# Reshaping a minibinder against a Methylococcaceae periplasmic binding protein

The surface this binder covers has two parts: a short helical stretch with both greasy and polar side chains, and a neighboring patch of loops containing several prolines. It belongs to a periplasmic binding family protein from Methylococcaceae, and the sequence shown may be just one domain.

Target: MKRLLVLGLTAALMPFSIAWADLYIIANKDLPATQLDKEDIAAIYLLKKKHWENGDDIMPINLPPQADARTRFTAEIFDSTPDKLGSYWDKMLFKGETPPVTQNSEQAVILFVERIKGAIGYVETKPQSPQIKVLQQFSSK

Starting minibinder, 78 residues: DEEEELRKLAKDILDIAIELAEKNEDNGEASLEDAIEFIENTFKYIRSRRSSEELRRLLDKLREEALAILFKIIKEEQ

Here is the predicted structure of the unmutated complex.
């Protein structure tokens, strides 16, 4: 029985090691932007920035609220949870804005970003595609 | 020319959906459902970014055409 290291589960060993994967902010290789900081990414996902520098529409891609990457993204970018952003989106919906499109899997996000030049997304698995570039990486804490 | 850009975007979306459906062939119905949701979610977003009723009607037509093509391709590969 090797459960002992499992007992590193014991809260004392893990309070800061709630194990977050790395988070990669990804876009098409042909996107004019090469790197984005946290504030840029937040503005994009709040629909405060809607166009890339070349004029192309930004298409931000979300994952479902229950996805690990979505929880990590929301904590990292907004210091918040998906649930707590609800009032912002209620207000935006009242104004006629549609939230970023939700895709059901990281595979769908990767395919989207590979083919759609204006798309930006996030994943916890580093993409291997030469058609994708990483605009920002947040390491596990 | 915006109409032409939307037709090109619709083709790209369909190509992605086909790839999603094909990569998950082992789970036939599940992969088809994922591809359908991909098309529907994506067209919903693009449509929401347009105020022109003419462009919204074009997007509705393109979405229906994309779904029809997806079903035809997947059925023929069975």
């Amino acid at each position: 029985m090797k459960r002992l290291l499992v007992l590193g589960l014991t809260a004392a060993l893990m309070p800061f090691s709630i194990a977050w994967a790395d988070l990669y902010i990804i876009a098409n290789k042909d996107l004019p932007a090469t790197q984005l900081d946290k504030e840029d990414i937040a503005a994009i996902y709040l629909l405060k920035k809607k166009h890339w520098e070349n004029g192309d529409d930004i298409m931000p891609i979300n994952l479902p609220p229950q996805a690990d990457a979505r929880t990590r993204f929301t904590a990292e970018i907004f210091d918040s949870t998906p649930d707590k952003l609800g009032s912002y989106w209620d207000k935006m919906l009242f104004k006629g804005e549609t939230p970023p499109v939700t895709q059901n899997s990281e595979q769908a996000v990767i395919l989207f970003v590979e083919r759609i030049k204006g798309a930006i997304g996030y994943v916890e698995t580093k993409p291997q595609s030469p058609q994708i570039k990483v605009l920002q990486q947040f390491s596990s804490k | 020319d915006e109409e032409e850009e939307l037709r090109k975007l619709a083709k790209d979306i369909l190509d992605i959906a086909i790839e999603l459906a094909e990569k998950n062939e082992d789970n036939g119905e599940a992969s088809l459902e994922d591809a359908i949701e991909f098309i529907e979610n994506t067209f919903k977003y693009i449509r929401s970014r347009r105020s022109s009723e003419e462009l919204r009607r074009l997007l509705d037509k393109l979405r229906e055409e994309a779904l029809a093509i997806l079903f035809k391709i997947i059925k023929e590969e069975q």

At the outset, the binder's first helix lies against target A108, L111, R115 and I116. Its second helix covers target F112 and the loops around M59 and T98 to N104. All structures and verdicts on binding here come from computation, with no experimental measurements behind them. Each round makes swaps in the working design, the best so far, and is compared with it.

## Round 1: K23M/Y45W

The calculation favors K23M/Y45W. On the binder's first helix, lysine 23 only grazes target Q107 and L111, whereas methionine settles against both. On the second, tryptophan 45 keeps the tyrosine's contacts with target M59, P60 and P100, adds T98 and V101, and hydrogen-bonds to the P99 backbone. Both plausibly bury more nonpolar surface, though their shares cannot be separated. The pair enters the working design.

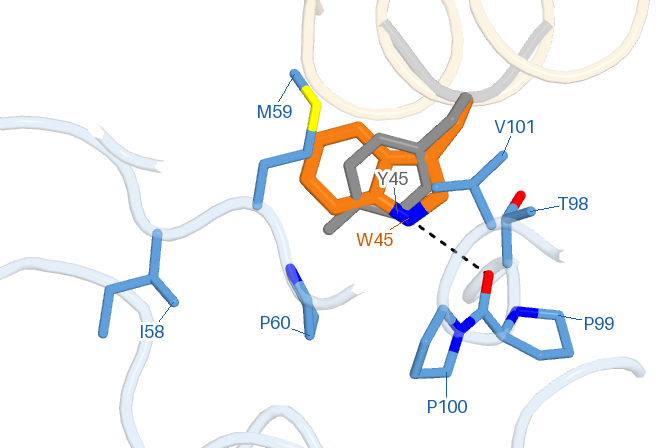
Y45W, with the old side chain in gray, the new one in orange, and target residues including M59, P60 and T98 to V101 in blue. These views use one predicted model apiece and draw its polar contacts as dashes; the text follows the consensus of the predictions, so the two can differ.

## Round 2: E19P/R49A

E19P/R49A ranks far lower. Binder E19 gives up its salt bridge to target R115 and its contact with L111, while binder R49 loses its salt bridge to target E97. Proline may also distort the first helix. Binder D12 and D15 pick up R115, apparently without making good the loss.

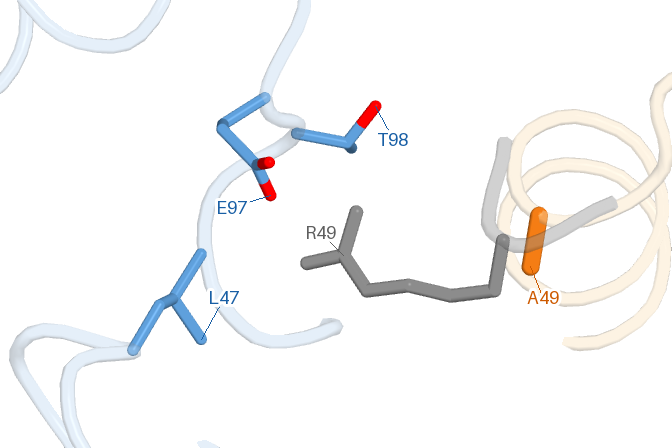
R49A beside target L47, E97 and T98.

## Round 3: I16W

I16W is disfavored. The tryptophan, midway along the first helix, touches target L111, R115 and I116 just as isoleucine does. However, binder L9 and D12 lose target I116, and binder W45 loses P60. The large ring probably nudges the binder out of its close fit.

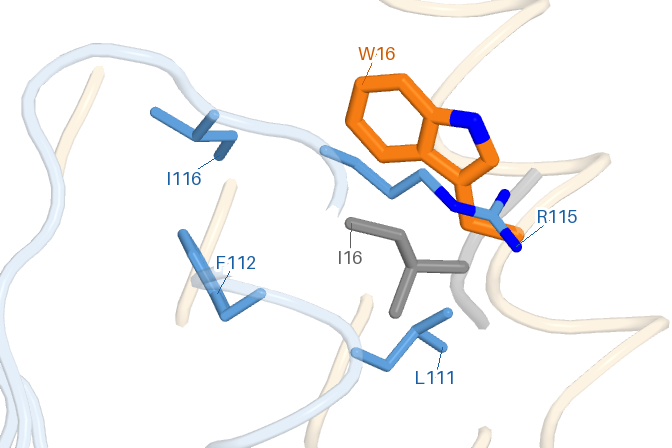
I16W with target L111, F112, R115 and I116.

## Round 4: L20I/N41W

The design ranks lower with L20I/N41W. Isoleucine 20, which branches nearer the backbone than leucine, keeps target A108 but no longer reaches L111. On the second helix, tryptophan 41 trades a hydrogen bond to the target's T102 backbone for a glancing touch on V101. Either loss could matter.

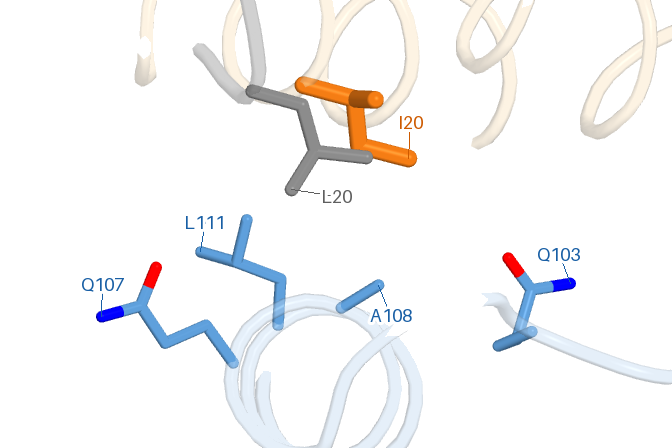
L20I near target Q107, A108 and L111.

## Round 5: I16T/F38Y

The calculation strongly disfavors I16T/F38Y. Smaller and more polar, threonine 16 retains target L111 but lets go of R115 and I116. Tyrosine 38, on the second helix, meets target Q103 and F112 as phenylalanine does. The visible loss is at 16, although the added hydroxyl at 38 may also carry a cost.

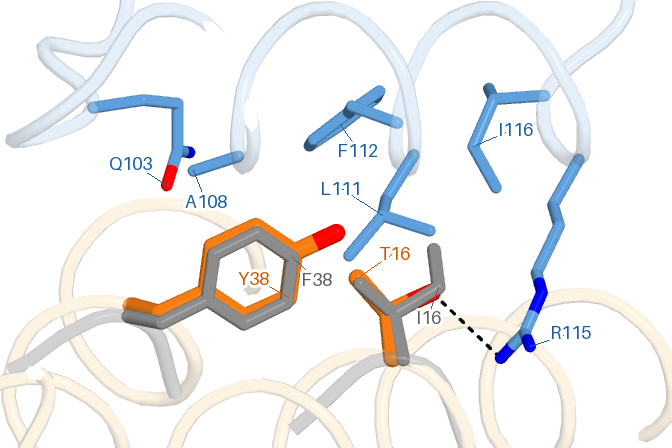
I16T and F38Y with target Q103, L111, F112, R115 and I116.

## Round 6: W45I/R49K

W45I/R49K ranks much lower. Isoleucine 45 reaches only target V101, abandoning the rest of the loop patch and the backbone hydrogen bond. Lysine 49 keeps its positive charge but loses target E97 and just brushes I58. Binder R50 also parts from target D57, so this whole end of the interface seems to loosen.

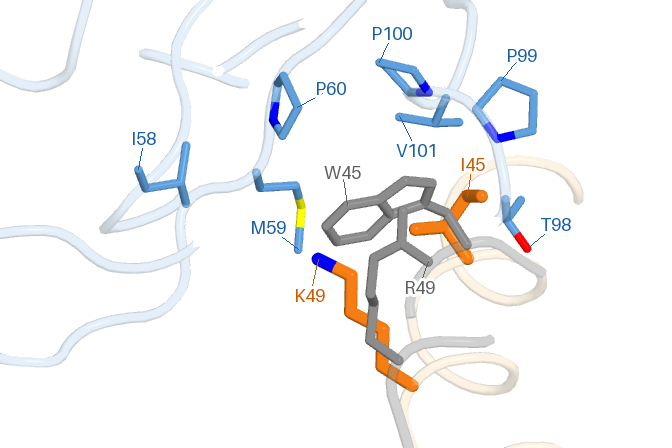
W45I and R49K by target I58, M59, P60 and T98 to V101.

## Round 7: E19D/L20S

E19D/L20S is disfavored. The shorter aspartate 19 still pairs with target R115, but no longer rests on L111. Serine 20 loses target A108 and hardly reaches L111. Together they leave this greasy spot poorly covered, a likely reason for the drop.

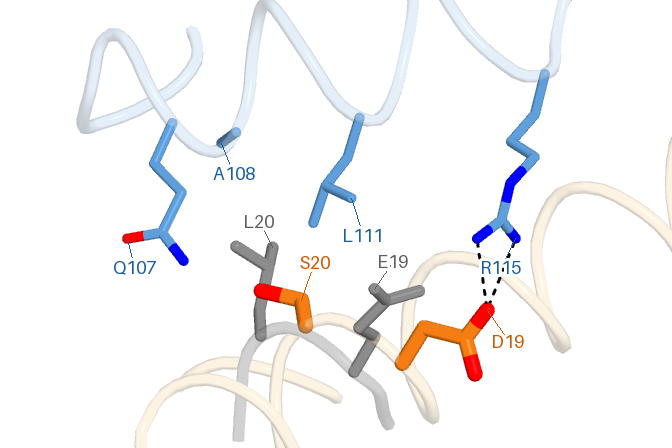
E19D and L20S facing target Q107, A108, L111 and R115.

## Round 8: N41Y

On its own, N41Y ranks lower. The tyrosine lies against target V101, but the asparagine's hydrogen bond to the T102 backbone is gone. Tryptophan loses the same bond in round 4, suggesting that this exposed backbone suits a small polar partner better than a ring.

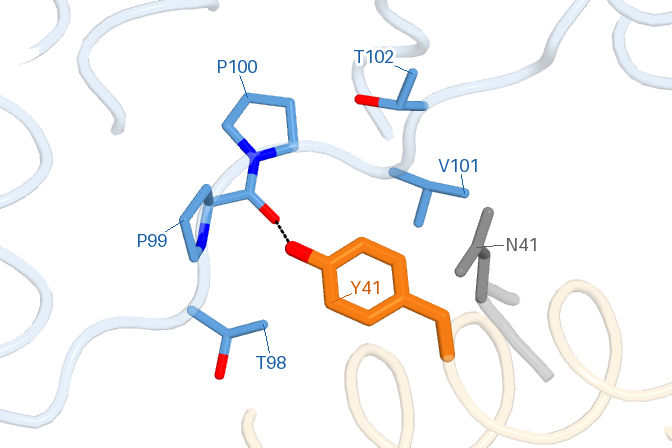
N41Y alongside target T98 to T102.

## Round 9: F38T

F38T is strongly favored by the calculation. Threonine keeps the contact with target F112 and drops the ring's packing against Q103. Further along the helix, binder W45 gains target L47 and P99, while binder D12 loses I116. One reading is that the ring crowds the interface and a smaller side chain lets the second helix seat better. F38T joins the working design.

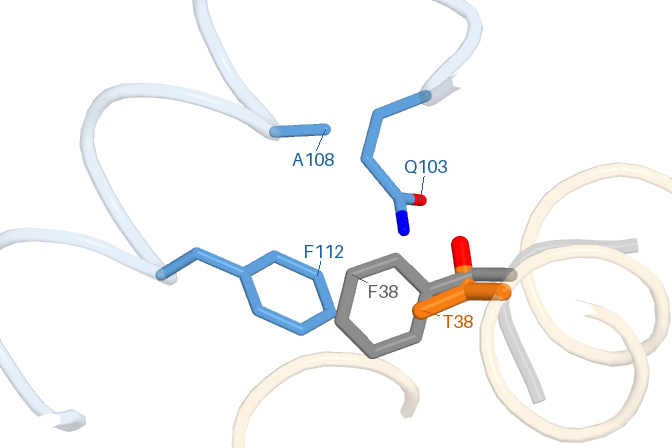
F38T with target Q103, A108 and F112.

## Round 10: A10S

A10S leaves the ranking about the same. Neither alanine nor serine at this first-helix position makes lasting contact with the target, so the extra hydroxyl has little to act on. The working design keeps alanine.

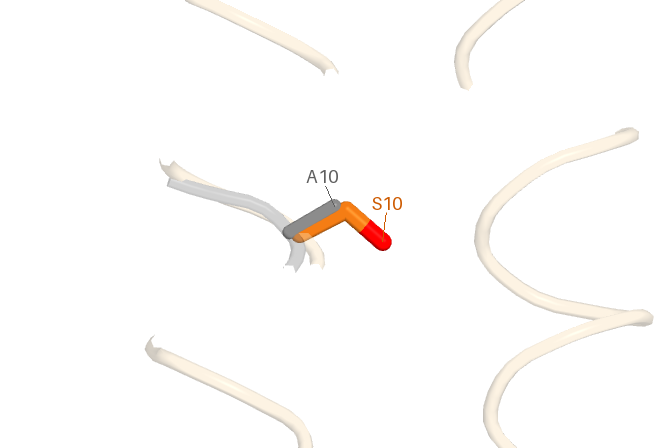
A10S, with no target residue near enough to draw.

## Round 11: L9A/I13Q

With L9A/I13Q, the design ranks far lower. Alanine 9 is too short to reach target I116. Glutamine 13 finds target F112, but replaces an isoleucine that skims I116. Binder I16 also loses I116, and binder D34 loses a hydrogen bond to target N104. Stripping the nonpolar cover from I116 is a plausible cause.

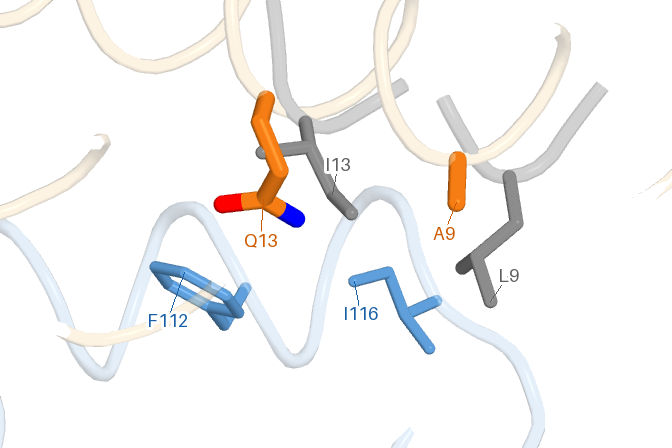
L9A and I13Q near target F112 and I116.

## Round 12: T38Y/S48Y

T38Y/S48Y is heavily disfavored. A ring at binder position 38 again presses on target Q103, and binder W45 loses its packing with L47 and P99, though it regains the hydrogen bond to the P99 backbone. Tyrosine 48 spreads over target G96, E97 and T98 at the expense of serine's hydrogen bond to T98. The result fits crowding at 38, but either swap could be responsible.

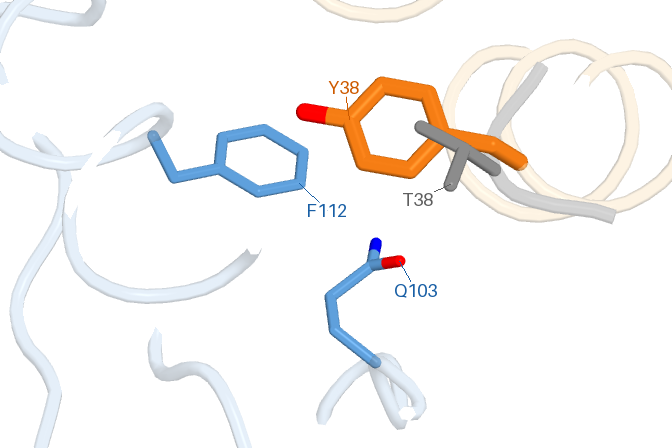
T38Y against target Q103 and F112.

## Round 13: E37R/E76A

The ranking is essentially unchanged by E37R/E76A. On the second helix, arginine 37 leans on target N104 where glutamate makes a hydrogen bond. Binder position 76, on the third helix, has no lasting target contact either way. Binder W45 shifts as in round 12, so that shift alone need not be costly. Neither swap is kept.

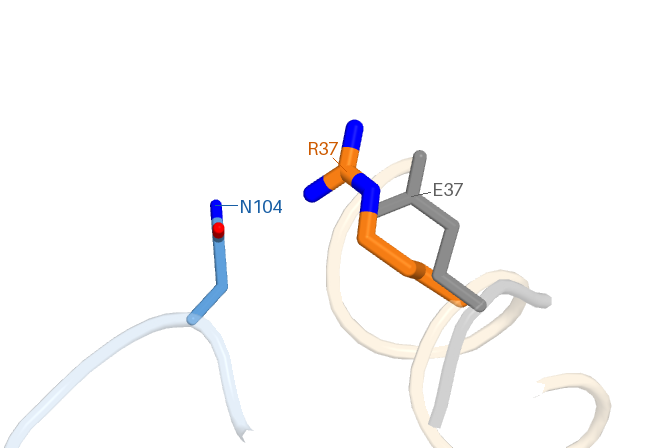
E37R next to target N104.

## Round 14: L9F/I16E

The calculation ranks L9F/I16E much lower. Phenylalanine 9 holds on to target I116 and adds M59. Glutamate 16 loses I116 and puts a charge against L111 and F112, while binder T42 loses its hydrogen bond to target Q103. Burying that charge is probably expensive, even with target R115 nearby.

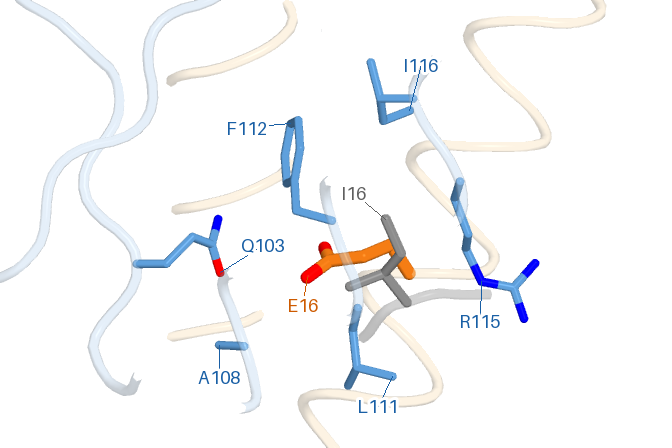
I16E among target L111, F112, R115 and I116.

## Round 15: L20A/R49H

L20A/R49H ranks below the working design. Alanine 20 keeps only target A108, giving up Q107 and L111, and binder E19 slips off L111 too. Histidine 49 makes neither arginine's salt bridge to target E97 nor its hydrogen bond to the T98 backbone. Both replacements appear to lack the necessary reach.

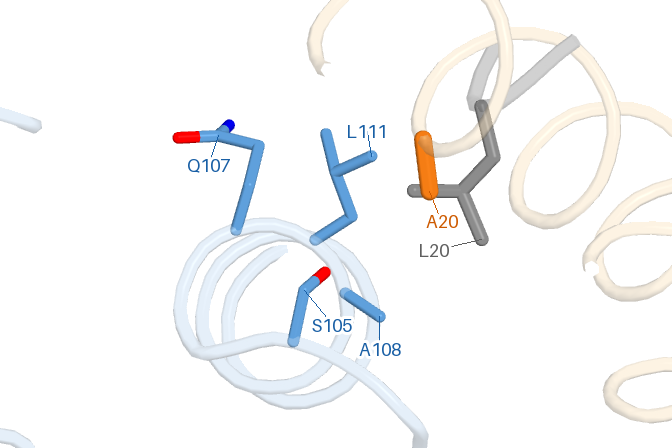
L20A opposite target Q107, A108 and L111.

## Round 16: E19D/T42A

E19D/T42A ranks higher. Aspartate 19 again keeps the salt bridge to target R115 and releases L111, this time with binder L20 still in place. Alanine 42 retains target F112 but gives up M59 and the hydrogen bond to Q103. The backbone of binder T38 now bonds to Q103, and binder N41 and K44 close in on target V101, although binder R49 loses E97. Less bulk may let the second helix sit closer, but neither swap is tested alone. Both are carried forward.

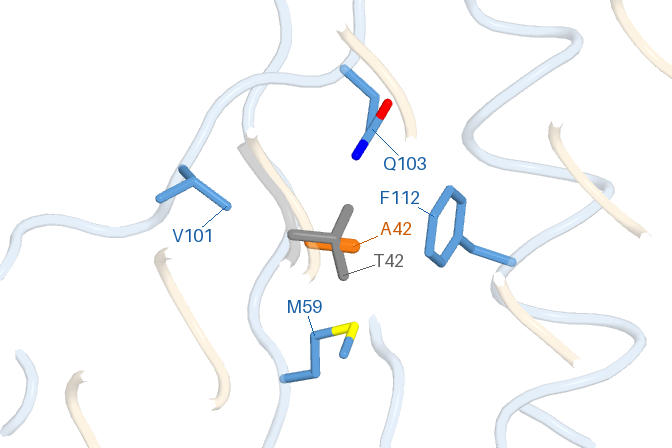
T42A with target M59, V101, Q103 and F112.

## The final design

The best design overall carries E19D/K23M/F38T/T42A/Y45W. It ranks far higher than the start, and its interface is predicted with confidence.

Final sequence: DEEEELRKLAKDILDIAIDLAEMNEDNGEASLEDAIETIENAFKWIRSRRSSEELRRLLDKLREEALAILFKIIKEEQ

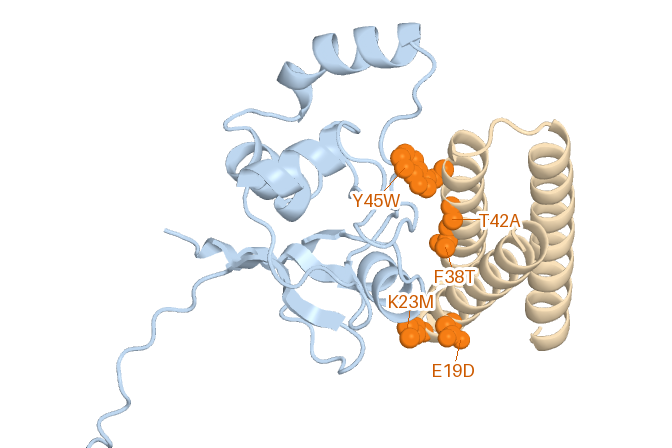
The final complex, with the target in pale blue, the binder in pale orange, and side chains that differ from the start as orange spheres.

## What this target wants

On the binder's first helix, the predictions favor medium-sized nonpolar side chains, L9, I16, L20 and M23, covering the target from Q107 through L111 and F112 to I116. An acid at binder position 19 pairs with target R115.

On the second helix, they favor small residues facing target F112, most clearly threonine at 38 and more tentatively alanine at 42. Binder N41 supplies a hydrogen bond to the target's T102 backbone, and the broad ring of W45 spans the loops around M59, P60 and P100. Binder R49 and R50 finish the interface, both pairing with target D57 in the final model.

The calculation argues against aromatic rings at binder positions 16, 38 and 41. Designs with a polar residue at 16, a proline at 19, a smaller side chain at 9, 20 or 45, or a replacement for R49 also rank lower, though each of those swaps comes paired with another.